Mutating a nanobody against a Pedobacter protein

The target was a lysidine-tRNA(Ile) synthetase C-terminal domain-containing protein from Pedobacter sp. The site lay mostly on loops and mixed hydrophobic, basic and small polar side chains.

Target sequence: MINRDYLVIVDKNNDGISNQFIHPSTKSVFFGKDEFALSFSTEIKFEANQNKAFVNADKLIFPLILRNWQNGDKFIPLGMRQPKKVSDFFIDEKVPLHLKASTAILINGNGDIIWIAGMRQDNRYKLTTATKKVAIFELKKK

Starting binder, a 114-residue nanobody: QVQLVETGGGLVQPGGSLRLSCTASGFTGSILEMTWYRQAPGKQRELVAVIQTIYGGINYTDSVRGRFTISRDNTKNMVYLQMNSLKPEDTAVYYCNVEDLGSWGQGTQVTVSS

The two are predicted to dock like this:
């Protein structure tokens, strides 16, 4: 639908990094100097890699939004069942202050957080044996 | 078709230990997540511990962290909960589950009482 340069480069936020939109045909986008790649698989697969998210694509509502976190953002960390503020998650994980401001989050079309990039997936998008399609997001730090 | 059987409950004094076991049968393939929940009388069922194949993740509710340990035996589709330093507030029926299926076993009663 949209593959024009100005739609990839939206308004900059306060941190100088513009929000990015991800469509089903998107192969990769840049968020600041980092590259985020998207691929799919019909086979349930995963690997232990903090820079990759293996997400139930059956629950994705495109377009997705890639943006910096904001105060008040909440998600359900993978393996938990209750919402947690992203700010509290940073405290619990002892994330350095300078990394908090640059942390990207991946947002589903319905407003749910899917992934705190490079850190933790949201539990609502975990893979199960019932998953038909896997979306694989990769953070490639530059 | 998935059947969950919990065992290992019992009566124990405060400070004591118990080891719960759960067998999951009727699965065709690798189980990606196993959980323990508990339900005290008149209360809602609450999460206790999670062990996930994906991402190597183990998580606990705050009230049991450091006292309870979840583990699994993939060759037997079993999950365990080692409960140490038990407190009266741990009294509940304990249930296991697999990938948050909508069906439950009968559970196993844990009673911590002097």
């Amino acid at each position: 639908m949209i593959n024009r340069d100005y739609l990839v480069i939206v308004d900059k936020n306060n941190d100088g990094i513009s929000n990015q939109f991800i469509h089903p045909s998107t192969k990769s986008v840049f968020f600041g100097k980092d590259e985020f790649a998207l691929s799919f698989s019909t086979e349930i697969k995963f690997e232990a890699n903090q820079n990759k998210a293996f997400v139930n694509a059956d629950k994705l509502i495109f377009p997705l939004i890639l943006r910096n976190w904001q105060n008040g953002d909440k998600f359900i960390p993978l393996g938990m069942r209750q919402p947690k503020k992203v700010s509290d998650f940073f405290i619990d994980e002892k994330v350095p202050l300078h990394l908090k401001a640059s942390t990207a989050i991946l947002i589903n079309g319905n407003g749910d957080i899917i992934w705190i990039a490079g850190m933790r997936q949201d539990n609502r998008y975990k893979l199960t044996t019932a998953t038909k399609k896997v979306a694989i997001f990769e953070l490639k730090k530059k | 078709q998935v059947q969950l059987v919990e065992t290992g409950g019992g009566l124990v004094q405060p400070g004591g230990s118990l080891r719960l076991s759960c067998t999951a049968s009727g699965f065709t393939g690798s189980i990606l997540e196993m959980t323990w929940y508990r339900q005290a009388p008149g209360k809602q069922r609450e999460l206790v511990a999670v062990i996930q194949t994906i991402y190597g993740g183990i998580n606990y509710t705050d009230s049991v962290r450091g006292r309870f340990t979840i583990s699994r035996d993939n060759t037997k589709n079993m999950v365990y909960l080692q409960m140490n330093s038990l407190k009266p507030e741990d009294t509940a029926v304990y249930y296991c589950n697999v990938e948050d299926l909508g069906s439950w076993g009968q559970g196993t009663q844990v009673t911590v009482s002097s």

Numbering is sequential along each chain and follows no antibody scheme. All structures and outcomes were computed, and none was checked by experiment. Each round mutated the reference, meaning the best design so far.

Round 1 changed Leu32 to Ala in CDR1 and Ile54 to Tyr in CDR2. Leu32 had rested against the target's Leu127 and Thr128, and Ile54 against its Phe46 and Leu127. Relative to the starting reference, the pair weakened the predicted interaction and was dropped. No reliable pose emerged to show which mutation was responsible.

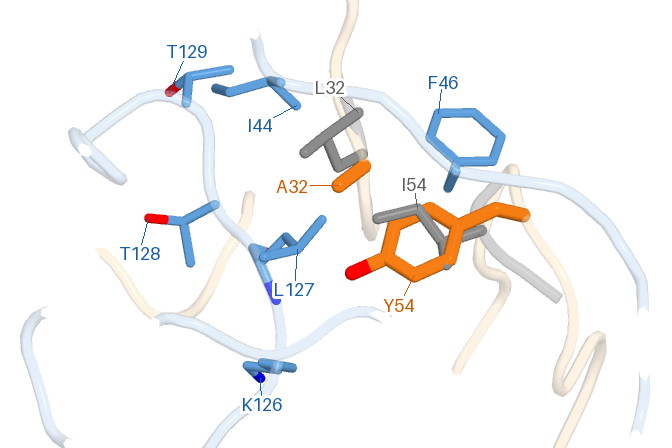
Ile54 to Tyr and Leu32 to Ala, overlaid on the earlier pose near target Phe46, Leu127 and Thr128, with old side chains gray, new ones orange and target residues blue. Dashes in these pictures mark polar contacts in a single prediction; the text goes by what most predictions agree on, which may be fewer bonds.

Round 2 changed Thr53 to Ser in CDR2, where the threonine only grazed target Phe46. Taken on its own, the mutation was predicted to favor binding, and it entered the reference. Serine, a methyl group smaller, made the same marginal contact, so the contacts did not explain the gain.

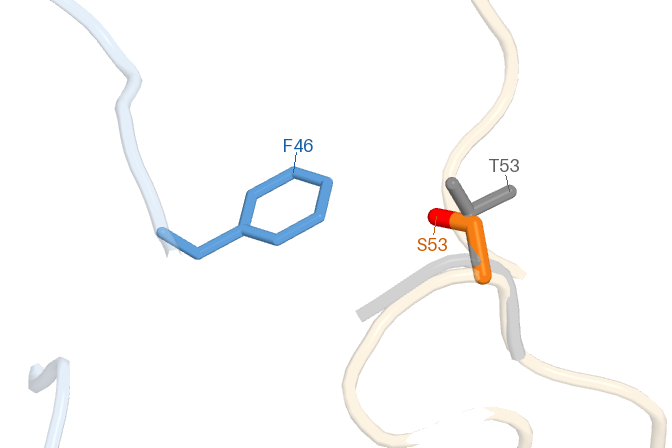
Thr53 to Ser beside target Phe46.

Round 3 changed Ile54 to Leu and Gly57 to Ile in CDR2. Ile54 lay against target Phe46 and Leu127, while Gly57 had no lasting contact. With both mutations, predicted binding improved, and this became the reference. Leu54 kept the same partners, and Ile57 reached target Leu78. The binder's Gln52 and Asn59 gained hydrogen bonds to the target's Gly79 backbone, and Gln52 also to its Asn123. Added hydrophobic packing may have settled the loop, though neither mutation was tested alone.

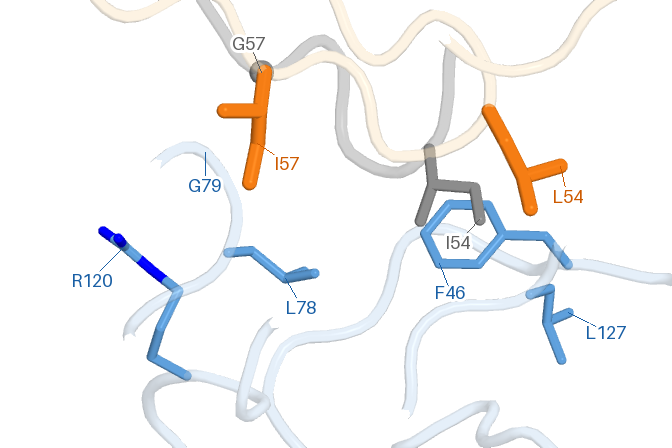
Ile54 to Leu and Gly57 to Ile near target Phe46, Leu78, Gly79 and Leu127.

Round 4 changed Leu32 to Tyr, at a position now touching target Thr128 and Thr129. In this variant, modelled binding was weaker than in the reference, which was retained. Tyrosine kept those contacts and reached target Ile44, but binder Gln52 lost its hydrogen bonds and binder Glu99 came off target Thr128. Fitting the larger ring may have disturbed other contacts in this particular background.

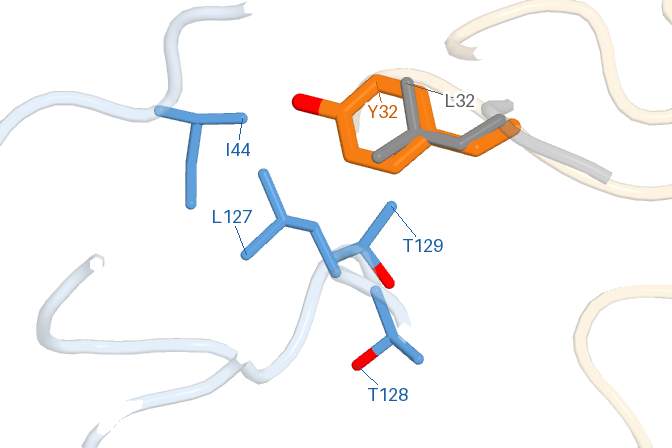
Leu32 to Tyr near target Ile44, Thr128 and Thr129.

Round 5 combined Glu33 to Ser in CDR1 with Leu54 to Phe, Tyr55 to Phe and Ile57 to Leu in CDR2. Glu33 had formed salt bridges with target Arg81 and Lys126. The others had covered target Phe46, Leu78 and Leu127, with Tyr55 also hydrogen bonding to the target backbone at Phe54 and Leu127. The set made the predicted interaction far weaker than the reference's and was discarded. The binder could not be placed with confidence. Losing the carboxylate and the tyrosine hydroxyl were both plausible causes.

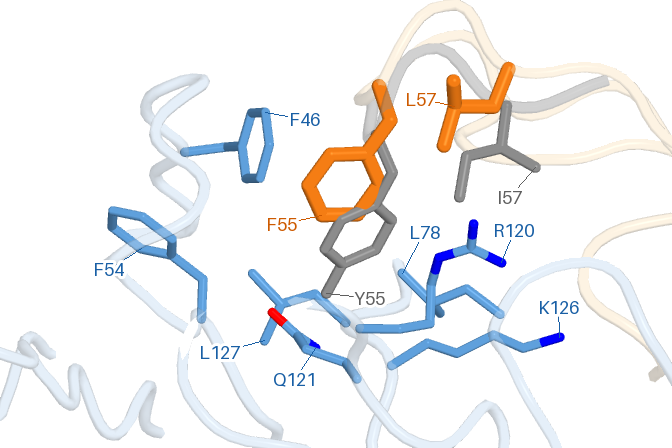
Tyr55 to Phe and Ile57 to Leu, overlaid on the earlier pose near target Phe46, Phe54 and Leu78.

Round 6 changed Val50 to Ser, Gln52 to Tyr and Leu54 to Phe in CDR2, and Asp100 to Gln in CDR3. On the target, Val50 had touched Gly79; Gln52 had met Leu78, Gly79 and Asn123; Leu54 had covered Phe46 and Leu127; and Asp100 had paired with Arg81 and Lys126. Taken together, the mutations were predicted to disfavor binding strongly, and none was kept. With no dependable pose, lost charge pairing and crowding by the new rings remained conjectures.

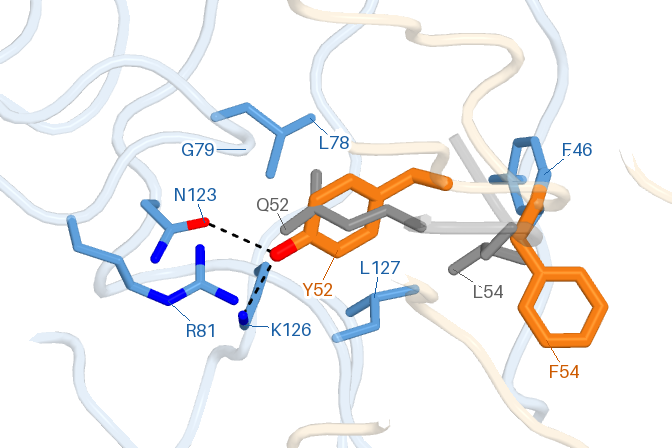
Gln52 to Tyr and Leu54 to Phe near target Phe46, Leu78, Gly79 and Asn123.

Round 7 changed Leu32 to Pro, Leu54 to Phe, Tyr55 to His and Asp100 to Glu. Leu32 had faced the target's threonines, Leu54 and Tyr55 its hydrophobic patch around Phe46, and Asp100 its basic pair, Arg81 and Lys126. The result was a large loss of predicted binding, so the reference stood. The binder shifted, putting Pro32 on target Leu127 and the new phenylalanine on target Phe46 and Phe54. His55 made only glancing contacts, and Glu100 met target Thr129 instead of the basic pair. Keeping the negative charge was apparently not enough to hold those salt bridges amid the other changes.

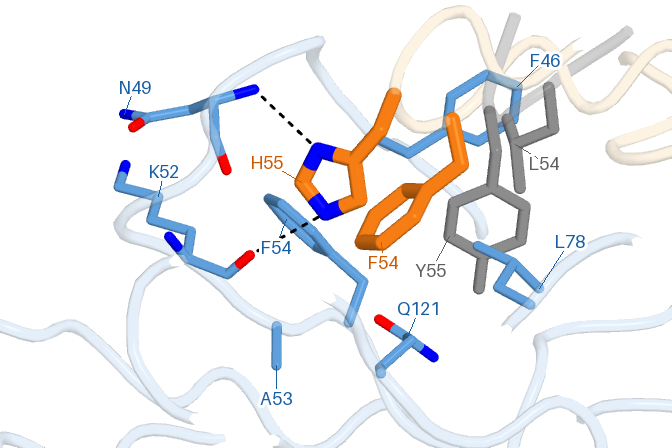
Tyr55 to His and Leu54 to Phe near the target's Phe46, Phe54 and Leu78.

Round 8 changed Val50 to Trp, beside target Gly79, and Asp100 to Ala, opposite the basic pair. In this variant, computed binding was far weaker than in the reference, and it was set aside. The pose moved, with Trp50 against target Gly79 and Lys126 and Ala100 against target Thr128. Binder Glu33 also lost its salt bridges. The bulky indole, the missing charge or both may have displaced it.

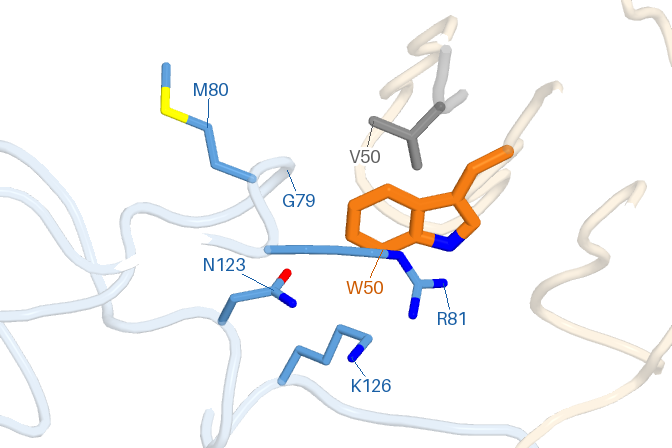
Val50 to Trp near target Gly79, Arg81 and Lys126.

Round 9 changed Ser30 to Lys in CDR1, where serine just brushed target Thr129. Relative to the reference, the predicted interaction was about equally strong, and the mutation was not adopted. Lysine was similarly peripheral. Elsewhere, binder Leu32 traded the target's threonines for its Phe46, and binder Gln52 lost its bond to target Gly79, so gains and losses may have cancelled.

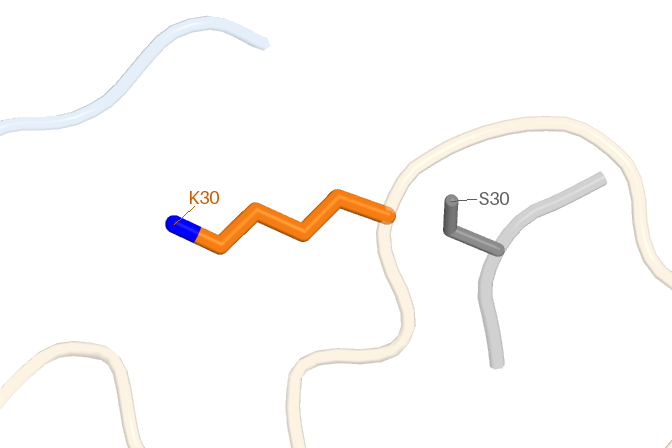
Ser30 to Lys, with no target residue near enough to draw.

Round 10 changed Tyr55 to Lys. The tyrosine had lain against target Phe46, Leu78 and Lys126 while hydrogen bonding to the target backbone. On its own, the mutation was predicted to disfavor binding heavily, and it was rejected. Lysine still touched target Leu78 and found the backbone of target Asn49 and Lys52, but left Phe46. A flexible, charged chain was probably a poor substitute for a flat ring on this hydrophobic surface.

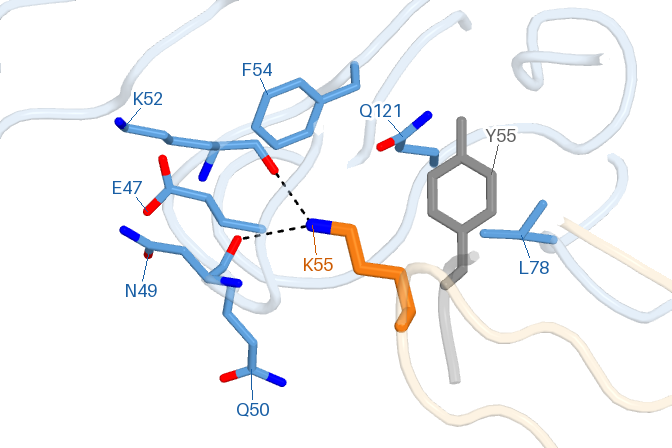
Tyr55 to Lys near target Asn49, Lys52 and Leu78.

Round 11 changed Phe27 to Thr, Leu32 to Ile and Glu33 to Asp in CDR1, and Glu99 to Tyr in CDR3. Phe27, Leu32 and Glu99 had all touched target Thr129, Glu99 with hydrogen bonds, while Glu33 had engaged the basic pair. Taking on this set brought a steep fall in predicted binding, and the reference stayed. No trustworthy pose was found. The shorter aspartate may have fallen short of its partners, or the hold on Thr129 may have failed.

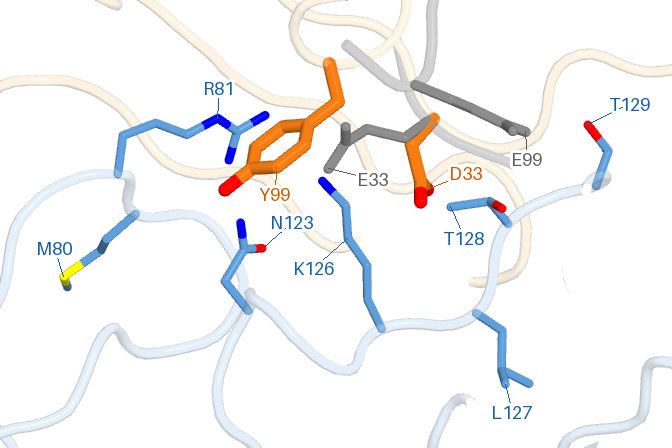
Glu99 to Tyr and Glu33 to Asp, overlaid on the earlier pose near target Arg81, Lys126 and Thr129.

Round 12 changed Thr35 to Val, Tyr55 to Arg, Glu99 to Leu and Asp100 to Asn. Thr35, in CDR1, had skimmed target Arg81, and the others had held the target's hydrophobic patch, threonines and basic pair, respectively. This variant's modelled binding was much weaker than the reference's, and it was abandoned. Its placement was uncertain, but removing acids and adding arginine would likely suit a basic site poorly.

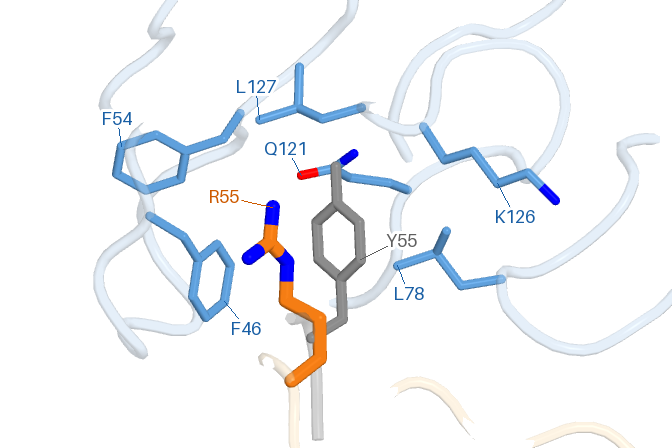
Tyr55 to Arg, overlaid on the earlier pose near target Phe46, Leu78 and Lys126.

Round 13 changed Gly56 to Arg, at a CDR2 position with no persistent target contact. The mutation left the predicted interaction about as strong as the reference's and was not carried forward. Arginine found no steady partner either, which probably explained why its bulk was tolerated.

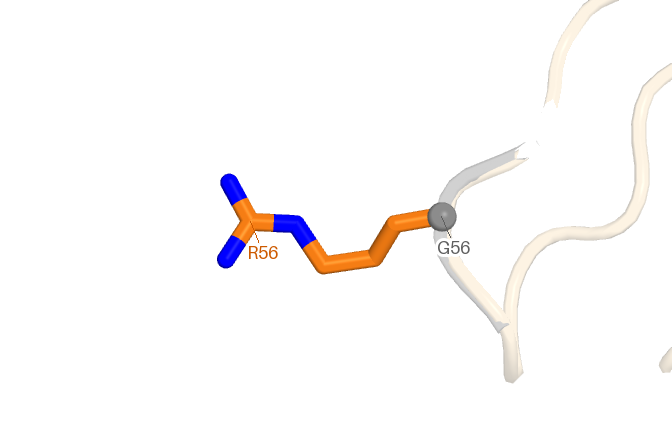
Gly56 to Arg, with no target residue within drawing range.

Round 14 changed Gln52 to Asp and Tyr55 to Val. Both original residues had touched target Leu78 and hydrogen bonded to the target backbone. Together, the mutations were predicted to impair binding severely and were dropped. No clear pose resulted. Valine lacks tyrosine's reach and hydroxyl, a plausible cause, although the aspartate could have contributed.

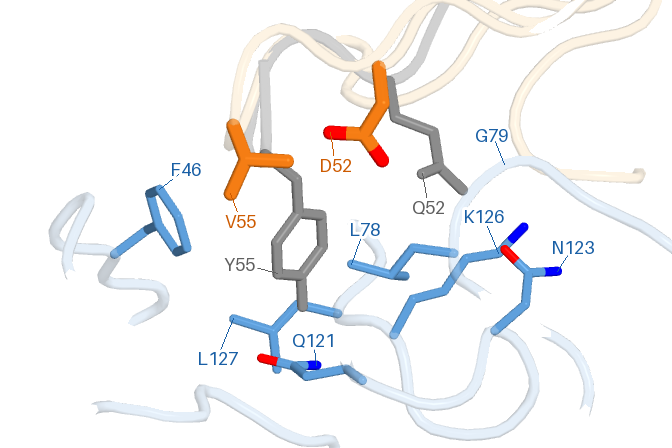
Tyr55 to Val and Gln52 to Asp, overlaid on the earlier pose near target Phe46, Leu78 and Gly79.

Round 15 changed Thr35 to Trp, at the fringe of target Arg81, and Tyr55 to Trp, on the hydrophobic patch. Introducing both caused a large loss of expected binding, leaving the reference in place. The variant had no reliable orientation, and either indole might have been too large for its space.

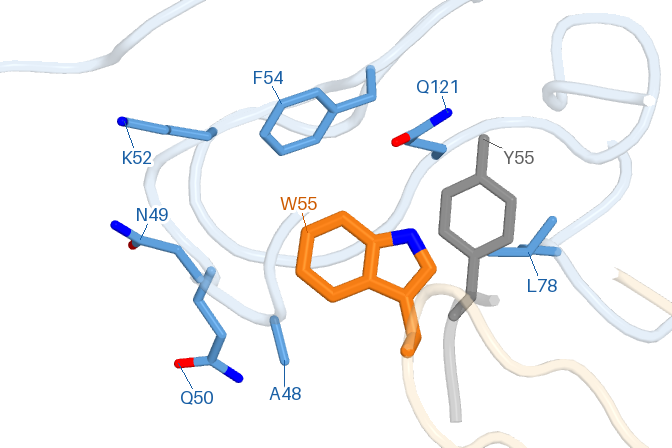
Tyr55 to Trp near target Phe54, Leu78 and Gln121.

Round 16 combined Ser30 to Lys, Leu32 to Tyr, Gln52 to Asn and Leu101 to Thr. Ser30 and Leu32 had sat by the target's threonines, Gln52 had engaged its Leu78, Gly79 and Asn123, and Leu101 in CDR3 had no stable contact. In this variant, predicted binding was stronger than in the reference, which it replaced. The Lys30 backbone hydrogen bonded to target Thr129, Tyr32 and Leu54 reached target Ile44, and Tyr55 bonded to target Gln121. Asn52 only grazed target Lys126, Thr101 stayed clear, and binder Glu99 lost some of its hold on the threonines. Alone, Lys30 had been neutral and Tyr32 unfavorable. Perhaps the shorter Asn52 let the binder accommodate Tyr32, but no single mutation could be credited.

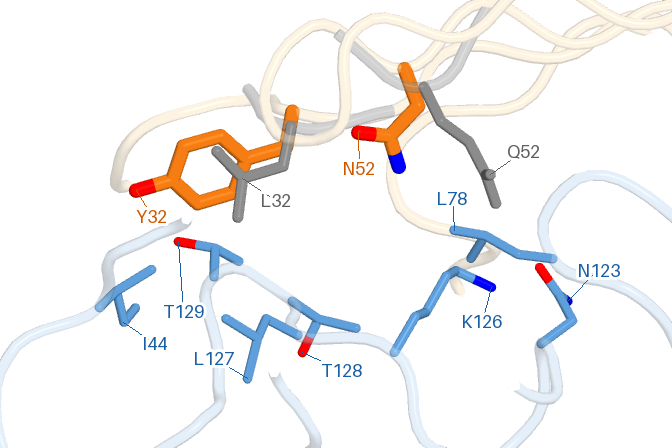
Leu32 to Tyr and Gln52 to Asn near target Ile44, Lys126, Thr128 and Thr129.

The round 16 design was the best overall, with a confidently modelled interface and far better predicted binding than the start. It carried Ser30 to Lys, Leu32 to Tyr, Gln52 to Asn, Thr53 to Ser, Ile54 to Leu, Gly57 to Ile and Leu101 to Thr.

Final sequence: QVQLVETGGGLVQPGGSLRLSCTASGFTGKIYEMTWYRQAPGKQRELVAVINSLYGIINYTDSVRGRFTISRDNTKNMVYLQMNSLKPEDTAVYYCNVEDTGSWGQGTQVTVSS

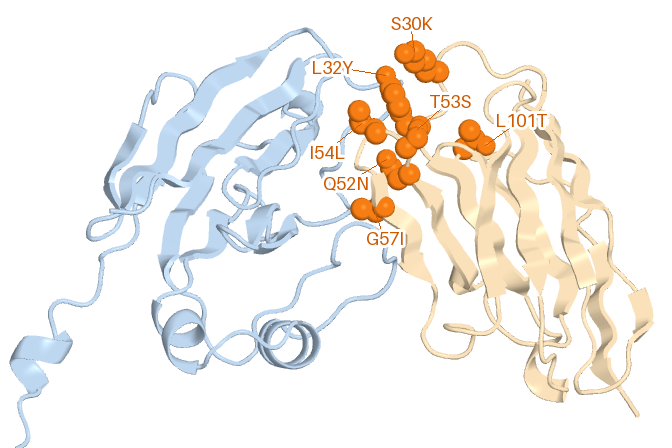
The final complex, with the target pale blue, the binder pale orange and side chains that differ from the start as orange spheres.

The predictions favored a binder with tyrosine at position 55, its ring against target Phe46 and Leu78 and its hydroxyl available for hydrogen bonds, supported by aliphatic side chains at 54 and 57 and serine at 53. They also favored keeping the acidic Glu33 and Asp100 opposite the target's basic pair and Glu99 by its Thr129, although these were only mutated in combinations. The untested Tyr37, Leu47 and Asn59 of the binder held the target's Gly79 to Arg81 loop. Binder positions 30 and 56 tolerated long basic side chains, whereas tyrosine at 32 was favored only alongside other mutations. The predictions argued most directly against replacing Tyr55 and, less cleanly, against altering the acids or placing large aromatic rings at binder positions 35, 50, 52 or 54.